Engineer: The target is a bacterial RidA family protein, and the site spans helices and neighbouring loops. The binder is an antibody Fv.

Target: MSGGIEAQTKQVMENLSDVLREAKTDFDNVIFARVYLVNFQDFDKMNAVYEQYFAKGKLPARTCIGVTGLAVGASVEIDFIVAV

Starting design: VH: EVQLLESGGGLVQPGGSLRLSCAASGFTFSTAYMSWVRQAPGKGLEWVSSIFSDSSNTYYADSVKGRFTISRDNSKNTLYLQMNSLRAEDTAVYYCARGSISYSNSPDSQSVWGQGTTVTVSS VL: QAVLTQPASLSASPGASASLTCTLRSGISVGFYNIYWYQQKPGSPPQYLLRYLSESRKQQGSGVPSRFSGSKDASANAGILLISGLQSEDEADYYCMIYQDGSDVFGGGTKLTVL

A model of the two together, with the target as the first chain:
């Protein structure tokens, strides 16, 4: 993965946006999110980008944890659970 | 029709208190992110405070932290701003606003503003 | 240093286009934020125009004519509001805003004059 935490978070959120669009849904229907950070000091910068993709007041329940490493040297990974 | 109607403004001395109210109609208030934004005479817009739909998160501008308290009553479709320890620099028109909130096609996704209520803090 | 900087005034002719800029301060990249735009006419509250994150993630306000559009200039670190086919009714104050950490941060506003 290239770029700092903000660029990586943007790329992750854009990839998830594409998945949501293909499933004919949107971020309003995300009910749970899991965020994995290699460096937890990145939380504020990650969150500033992450929150741009949700309506204010419609943020899903979220677990955010620090991990020792992610695949391909990534600094962040994010999973969603979506309501149907 | 979506409406936001502010009230509770007036003339108050420095150090005084006022409580602003915003009556909402024409949309599902209980799901809306709500804000207060003020505008001093001849000046630009200054965000004051925001509150999530279930009151789980509240946010304040540094200039008002510790003096102002935002709250809401979803059963009455009403947003509130309790203003304590008022100062001359708090003089402004105070707008109630529903923020733009989602990519959905819902009518509730659009930003809407009230007409404002005037607060004057003066000796 | 202000978070968002807008020129104080701008003039343009009826029928022409106006390009209003909203520059983010150093350390905050325009590429990562929705840029919200509001119009305010004298004696009236602000009205929402649009927001722009990218061409694939943008929203036009209800009833806002398509001649209003958003974009970004990455080299200038700026959000752009383009108003084409200017009409006299477009004379107003225009504010940009970003949402950051629970805060709605406004620019100082631009007074657009249509002569």

Analyst: Numbering runs sequentially along each chain. The structures, like every gain, loss or tie, are computed estimates rather than measurements.

Engineer: Is a mutant with arginine in place of light Tyr33 and valine in place of light Leu53 predicted to bind more strongly?

Analyst: No, far more weakly. The original residues rest against target Gln52 and Tyr53, respectively. The mutant has no reliable pose, and neither mutation can be blamed alone. The starting design remains the current lead.

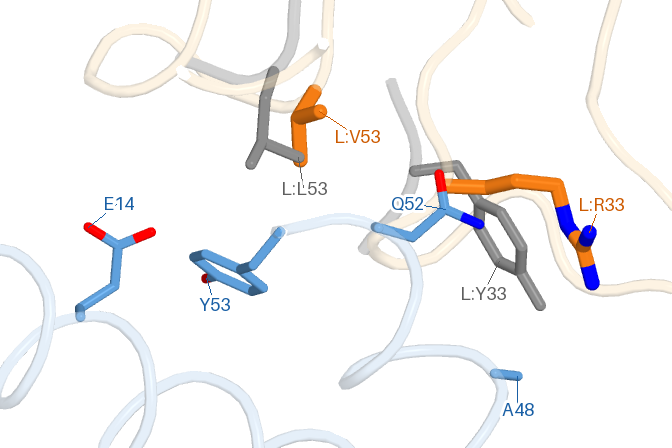
Arginine replaces light Tyr33 and valine light Leu53 near target Gln52 and Tyr53, with old side chains gray, new ones orange and target residues blue. Here and below, any dashes link polar atoms that lie close in one sampled model; the description keeps to bonds found in a majority of the models.

Engineer: Would you expect glutamine in place of light Leu53 to destabilise the complex?

Analyst: Yes, severely, in the prediction. Packing against target Tyr53 gives way to a glancing contact with Lys10, and light Gly31 loses its backbone hydrogen bond to that lysine. A polar amide probably covers the aromatic ring less well than leucine.

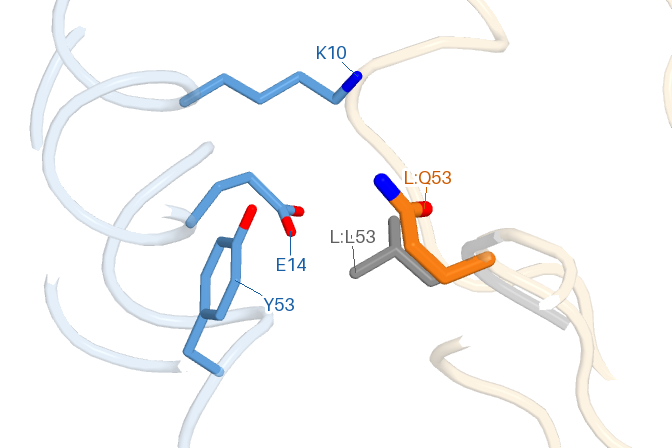
Glutamine replaces light Leu53 near target Lys10, Glu14 and Tyr53.

Engineer: Is isoleucine in place of light Tyr99 predicted to strengthen or weaken binding?

Analyst: To weaken it greatly. This CDR-L3 tyrosine lies against target Glu51 and Lys56, and its backbone hydrogen-bonds to Gln52. Isoleucine's branching near the backbone may fit poorly, but there is no dependable pose to check.

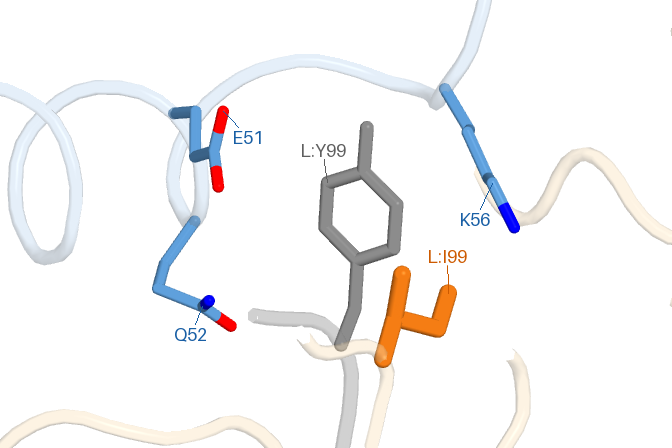
Isoleucine replaces light Tyr99 near target Glu51, Gln52 and Lys56.

Engineer: If the current lead acquires glutamate in place of light Tyr99, which way would binding move?

Analyst: Probably nowhere; predicted binding stays flat, so tyrosine stays. Glutamate keeps the contacts with target Gln52 and Lys56, whose charge may offset the lost Glu51 packing. Light Ser54 and Ser56 gain hydrogen bonds to target Glu14, while light Arg57 trades its bond to target Ser17 for one to the Tyr53 backbone.

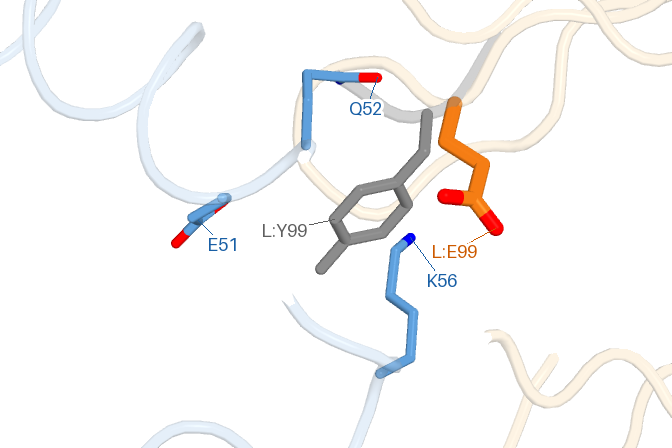
Glutamate replaces light Tyr99 near target Glu51, Gln52 and Lys56.

Engineer: Do glutamine in place of light Tyr33 and histidine in place of light Gly102 reduce the binder's hold?

Analyst: Yes, the predicted hold is much reduced. The tyrosine meets target Gln52, whereas the glycine has no regular partner. No credible pose emerges, leaving the cause open.

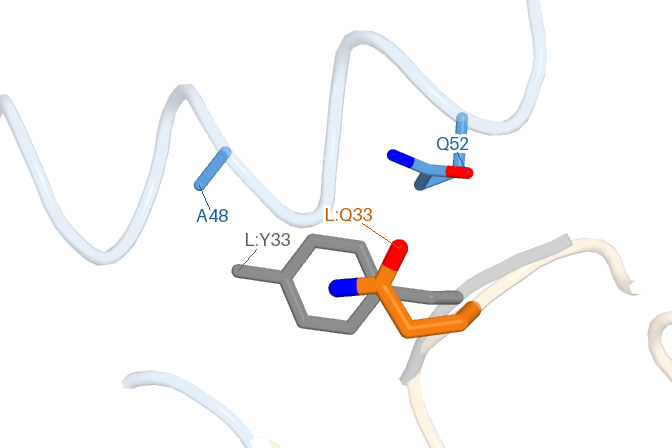
Glutamine replaces light Tyr33 near target Ala48 and Gln52.

Engineer: Is the mutant with glutamine in place of light Asp104 predicted to bind more strongly?

Analyst: No, much more weakly. The salt bridge to target Lys56 disappears, suggesting that the negative charge matters. Light Tyr99 also loses contact with target Glu51, although heavy Tyr103 gains one with target Tyr53.

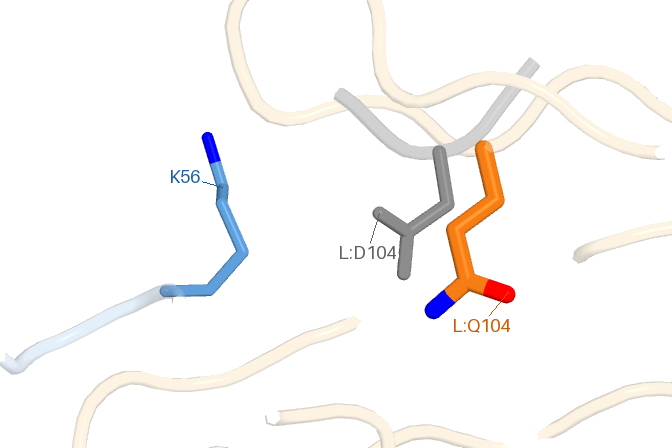
Glutamine replaces light Asp104 near target Lys56.

Engineer: Would you expect tyrosine in place of light Asn34 to destabilise the complex?

Analyst: Yes, the modelled complex is less stable. Asparagine hydrogen-bonds to both the backbone and side chain of target Gln52. Tyrosine leans on that residue but bonds only through its own backbone, so the amide probably fits better. Light Gly31 also loses its bond to target Lys10, while heavy Tyr103 gains contacts with target Asp28 and Phe54.

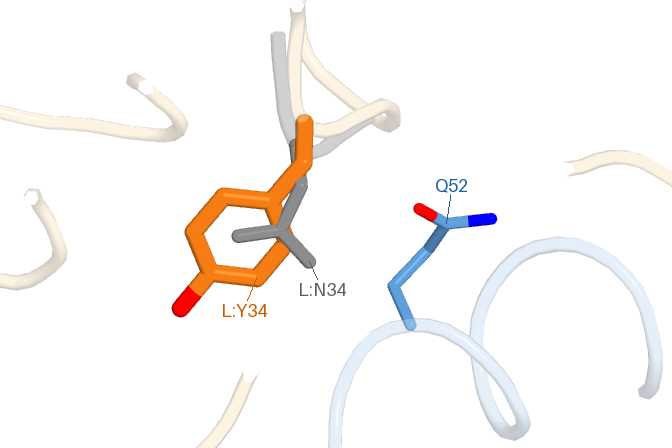
Tyrosine replaces light Asn34 near target Gln52.

Engineer: Is methionine in place of heavy Ser100 predicted to strengthen or weaken binding?

Analyst: To strengthen it, making this the current lead. Serine has no lasting contact, and methionine only brushes target Ala55 and Lys56. However, heavy Tyr103 now settles against target Tyr53 and Phe54, and light Ser54 bonds to target Glu14. Methionine may act indirectly, by positioning CDR-H3.

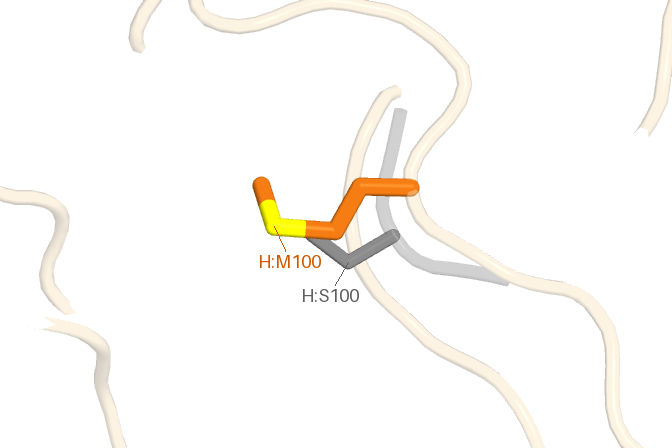
Methionine replaces heavy Ser100, with no target residue close enough to draw.

Engineer: With isoleucine in place of heavy Ser102 and tyrosine in place of light Phe32, where would binding move?

Analyst: Sharply downward, by prediction. Isoleucine exchanges a hydrogen bond to target Asp28 for packing on Phe54. Tyrosine keeps phenylalanine's contacts with target Glu6, Ala7, Lys10 and Val49, adding a bond to the Ala7 backbone. Neighbouring CDR-H3 residues gain packing too, so the contacts do not readily explain the drop.

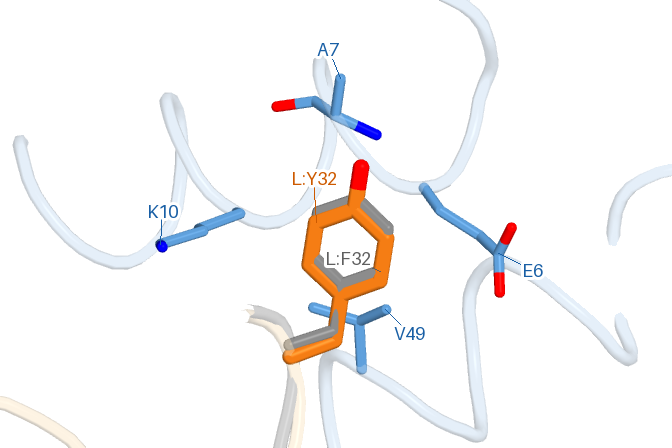
Tyrosine replaces light Phe32 near target Glu6, Ala7, Lys10 and Val49.

Engineer: Does phenylalanine in place of light Tyr99 loosen the hold?

Analyst: Yes, the computed hold is reduced. Only the hydroxyl goes, and the contacts with target Glu51, Gln52 and Lys56 persist, so they offer no explanation.

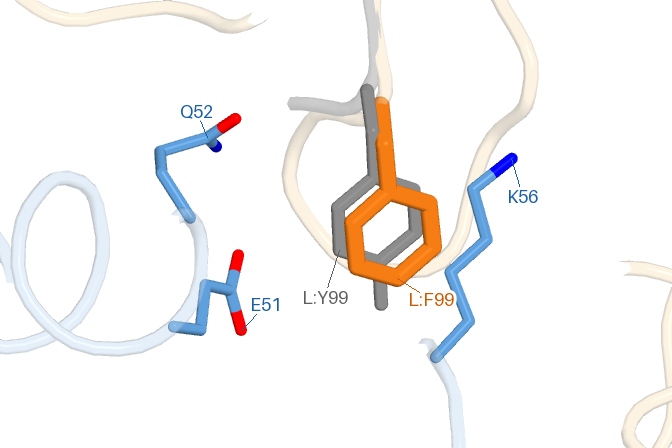
Phenylalanine replaces light Tyr99 near target Glu51, Gln52 and Lys56.

Engineer: Is a mutant with tryptophan in place of heavy Tyr33 and asparagine in place of light Tyr99 predicted to bind more strongly?

Analyst: No, far more weakly. Both tyrosines press against target Lys56, so changing them together may disrupt its surroundings. The mutant cannot be placed with confidence, and the two effects cannot be separated.

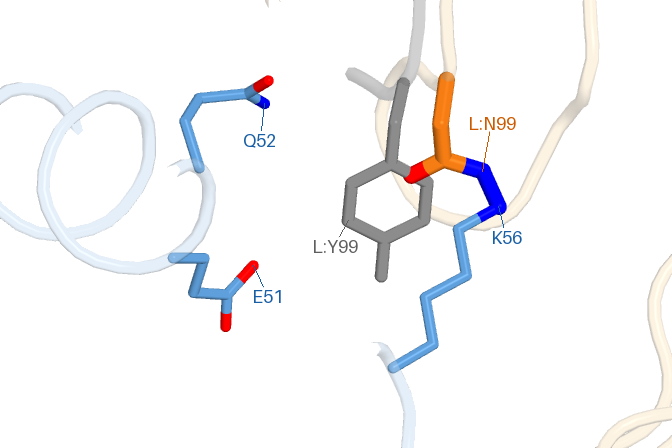
Asparagine replaces light Tyr99 near target Glu51, Gln52 and Lys56.

Engineer: Would you expect alanine in place of heavy Met100 to destabilise the complex?

Analyst: Yes, a large destabilisation is expected. Alanine just grazes target Lys56, no longer reaching Ala55, and heavy Tyr103 loses its packing on target Tyr53 and Phe54. That fits the idea that methionine's bulk supports the loop.

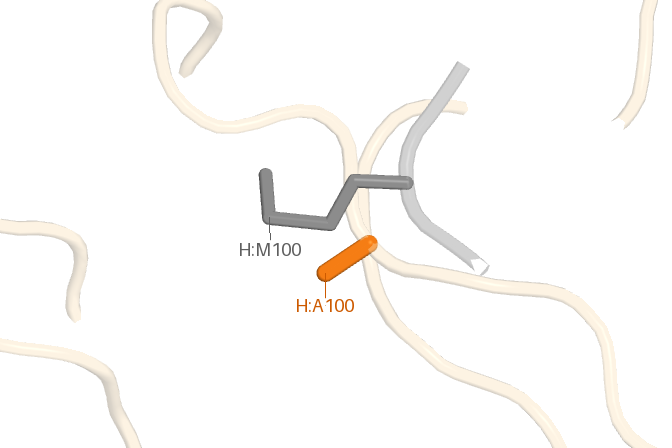
Alanine replaces heavy Met100, with no target residue close enough to draw.

Engineer: Is tryptophan in place of light Tyr99 predicted to strengthen or weaken binding?

Analyst: To weaken it. The larger ring keeps the contacts with target Glu51, Gln52 and Lys56, leaving the loss unexplained. Given glutamate's earlier tie, aromatic character alone does not seem to decide this position.

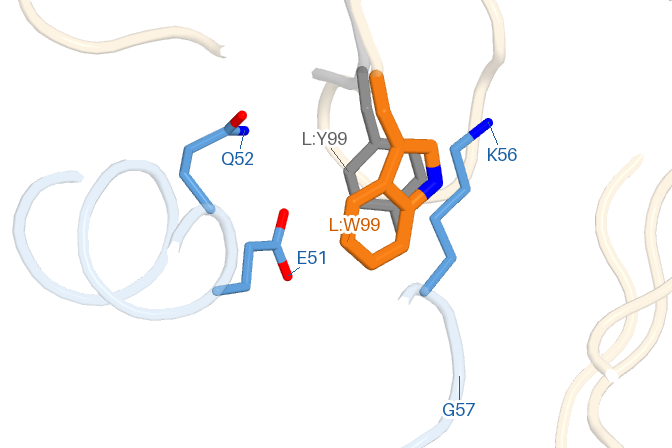
Tryptophan replaces light Tyr99 near target Glu51, Gln52, Lys56 and Gly57.

Engineer: Suppose the current lead acquires asparagine in place of heavy Ser102 and tyrosine in place of light Asp104. Which way would binding go?

Analyst: Steeply downward, in the model. The serine's hydrogen bond to target Asp28 and the aspartate's salt bridge to Lys56 both vanish, and the binder shifts. Asparagine finds no stable partner, and tyrosine merely skims the lysine. Either mutation could contribute.

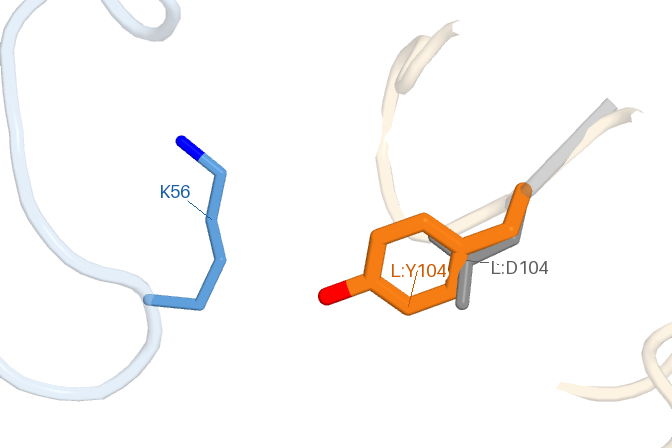
Tyrosine replaces light Asp104 near target Lys56.

Engineer: Does phenylalanine in place of heavy Tyr103 reduce the hold?

Analyst: No, the predicted hold becomes firmer, and this mutation joins heavy Met100 in the current lead. The ring still covers target Tyr53, Phe54 and Ala55. Its hydrogen bond to the target Gln52 backbone goes, as do those from light Ser54 and Ser56 to target Glu14. Perhaps burying a hydroxyl on this largely nonpolar patch costs more than its bond repays.

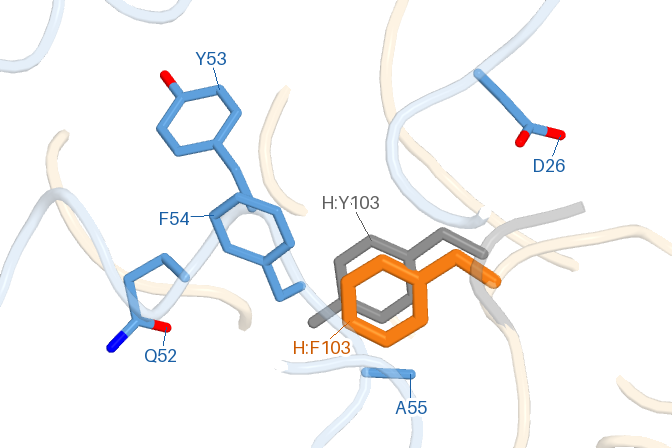
Phenylalanine replaces heavy Tyr103 near target Gln52, Tyr53, Phe54 and Ala55.

Engineer: Is a mutant with asparagine in place of heavy Phe52 and glutamate in place of heavy Ser53 predicted to bind more strongly?

Analyst: Yes, it appears to, and both mutations enter the current lead. Position 52 gives up packing on target Leu59, while position 53, previously unengaged, lightly touches Gly57. Heavy Thr31 gains a backbone hydrogen bond to target Lys58, light Leu53 reaches target Gln52, and light Ser54 regains target Glu14. The benefit may be indirect, and neither mutation can take sole credit.

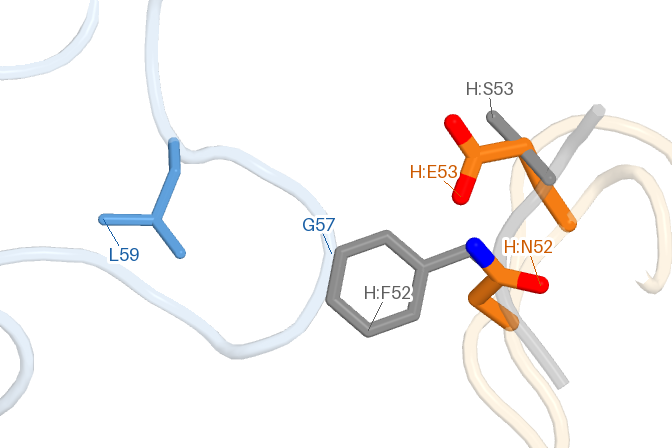
Asparagine replaces heavy Phe52 and glutamate heavy Ser53 near target Gly57 and Leu59.

Engineer: Would you expect lysine in place of light Arg57 to destabilise the complex?

Analyst: Yes, computed stability falls. Lysine preserves the hydrogen bond to target Ser17 and the packing on Phe27 and Tyr53, but loses the salt bridge to Asp26. Arginine's broader charged group probably spans these partners better.

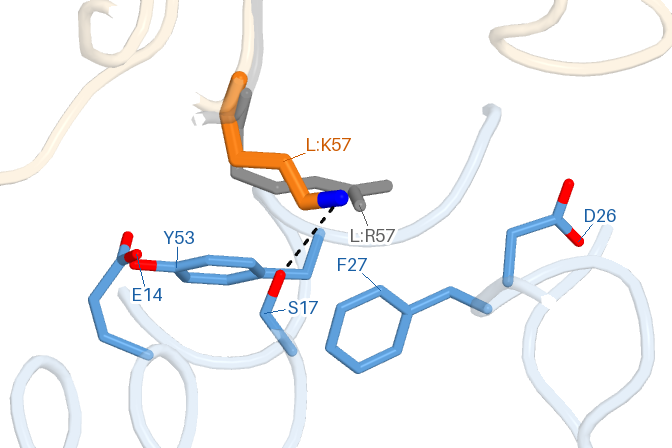
Lysine replaces light Arg57 near target Ser17, Asp26, Phe27 and Tyr53.

Engineer: Is serine in place of heavy Thr31 predicted to strengthen or weaken binding?

Analyst: Neither; predicted binding stays about the same, and threonine is kept. Both residues bond to target Lys58 through their backbone, which probably makes the methyl group dispensable.

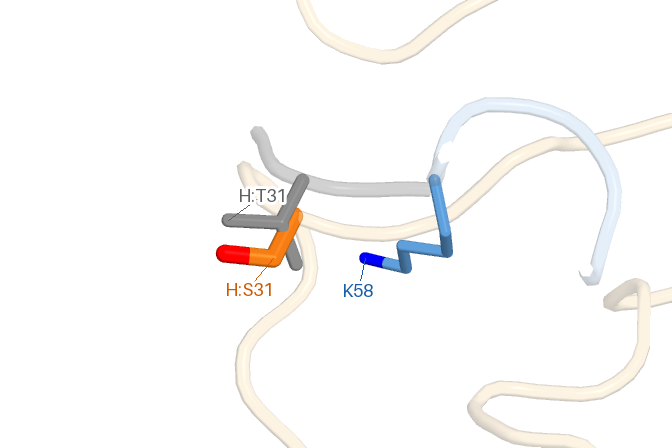
Serine replaces heavy Thr31 near target Lys58.

Engineer: Which design comes out best overall?

Analyst: The one carrying heavy Asn52, Glu53, Met100 and Phe103, with the light chain unchanged. It is predicted to bind far better than the start, with a confidently modelled interface.

Final design: VH: EVQLLESGGGLVQPGGSLRLSCAASGFTFSTAYMSWVRQAPGKGLEWVSSINEDSSNTYYADSVKGRFTISRDNSKNTLYLQMNSLRAEDTAVYYCARGMISFSNSPDSQSVWGQGTTVTVSS VL: QAVLTQPASLSASPGASASLTCTLRSGISVGFYNIYWYQQKPGSPPQYLLRYLSESRKQQGSGVPSRFSGSKDASANAGILLISGLQSEDEADYYCMIYQDGSDVFGGGTKLTVL

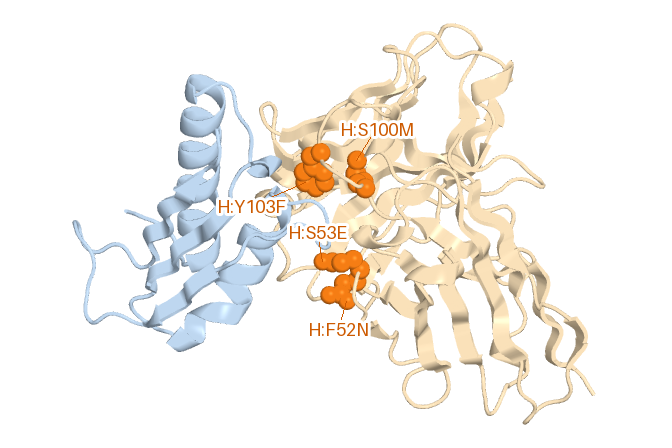
The final complex shows the target in pale blue, the binder in pale orange and side chains that differ from the start as orange spheres.

Engineer: What does this target want from a binder?

Analyst: The predictions favor gripping the target's Glu51 to Lys58 stretch with both chains. Target Gln52 suits an amide at light 34, with light Tyr33 alongside. Target Lys56 suits a negative charge at light 104, with heavy Tyr33 and light Tyr99 packed against it. Target Tyr53 to Ala55 suits phenylalanine at heavy 103, apparently supported by methionine at heavy 100. Nonpolar leucine at light 53 also covers target Tyr53, arginine at light 57 reaches target Asp26, and light Phe32 rests on the helices. Heavy Asn52 and Glu53 are favored as a pair.

They argue against breaking either salt bridge, putting glutamine at light 53 or tyrosine at light 34, or shrinking heavy 100. At light 99, only glutamate among the replacements matches tyrosine in predicted binding, so a similar-looking side chain is no guarantee of a similar result.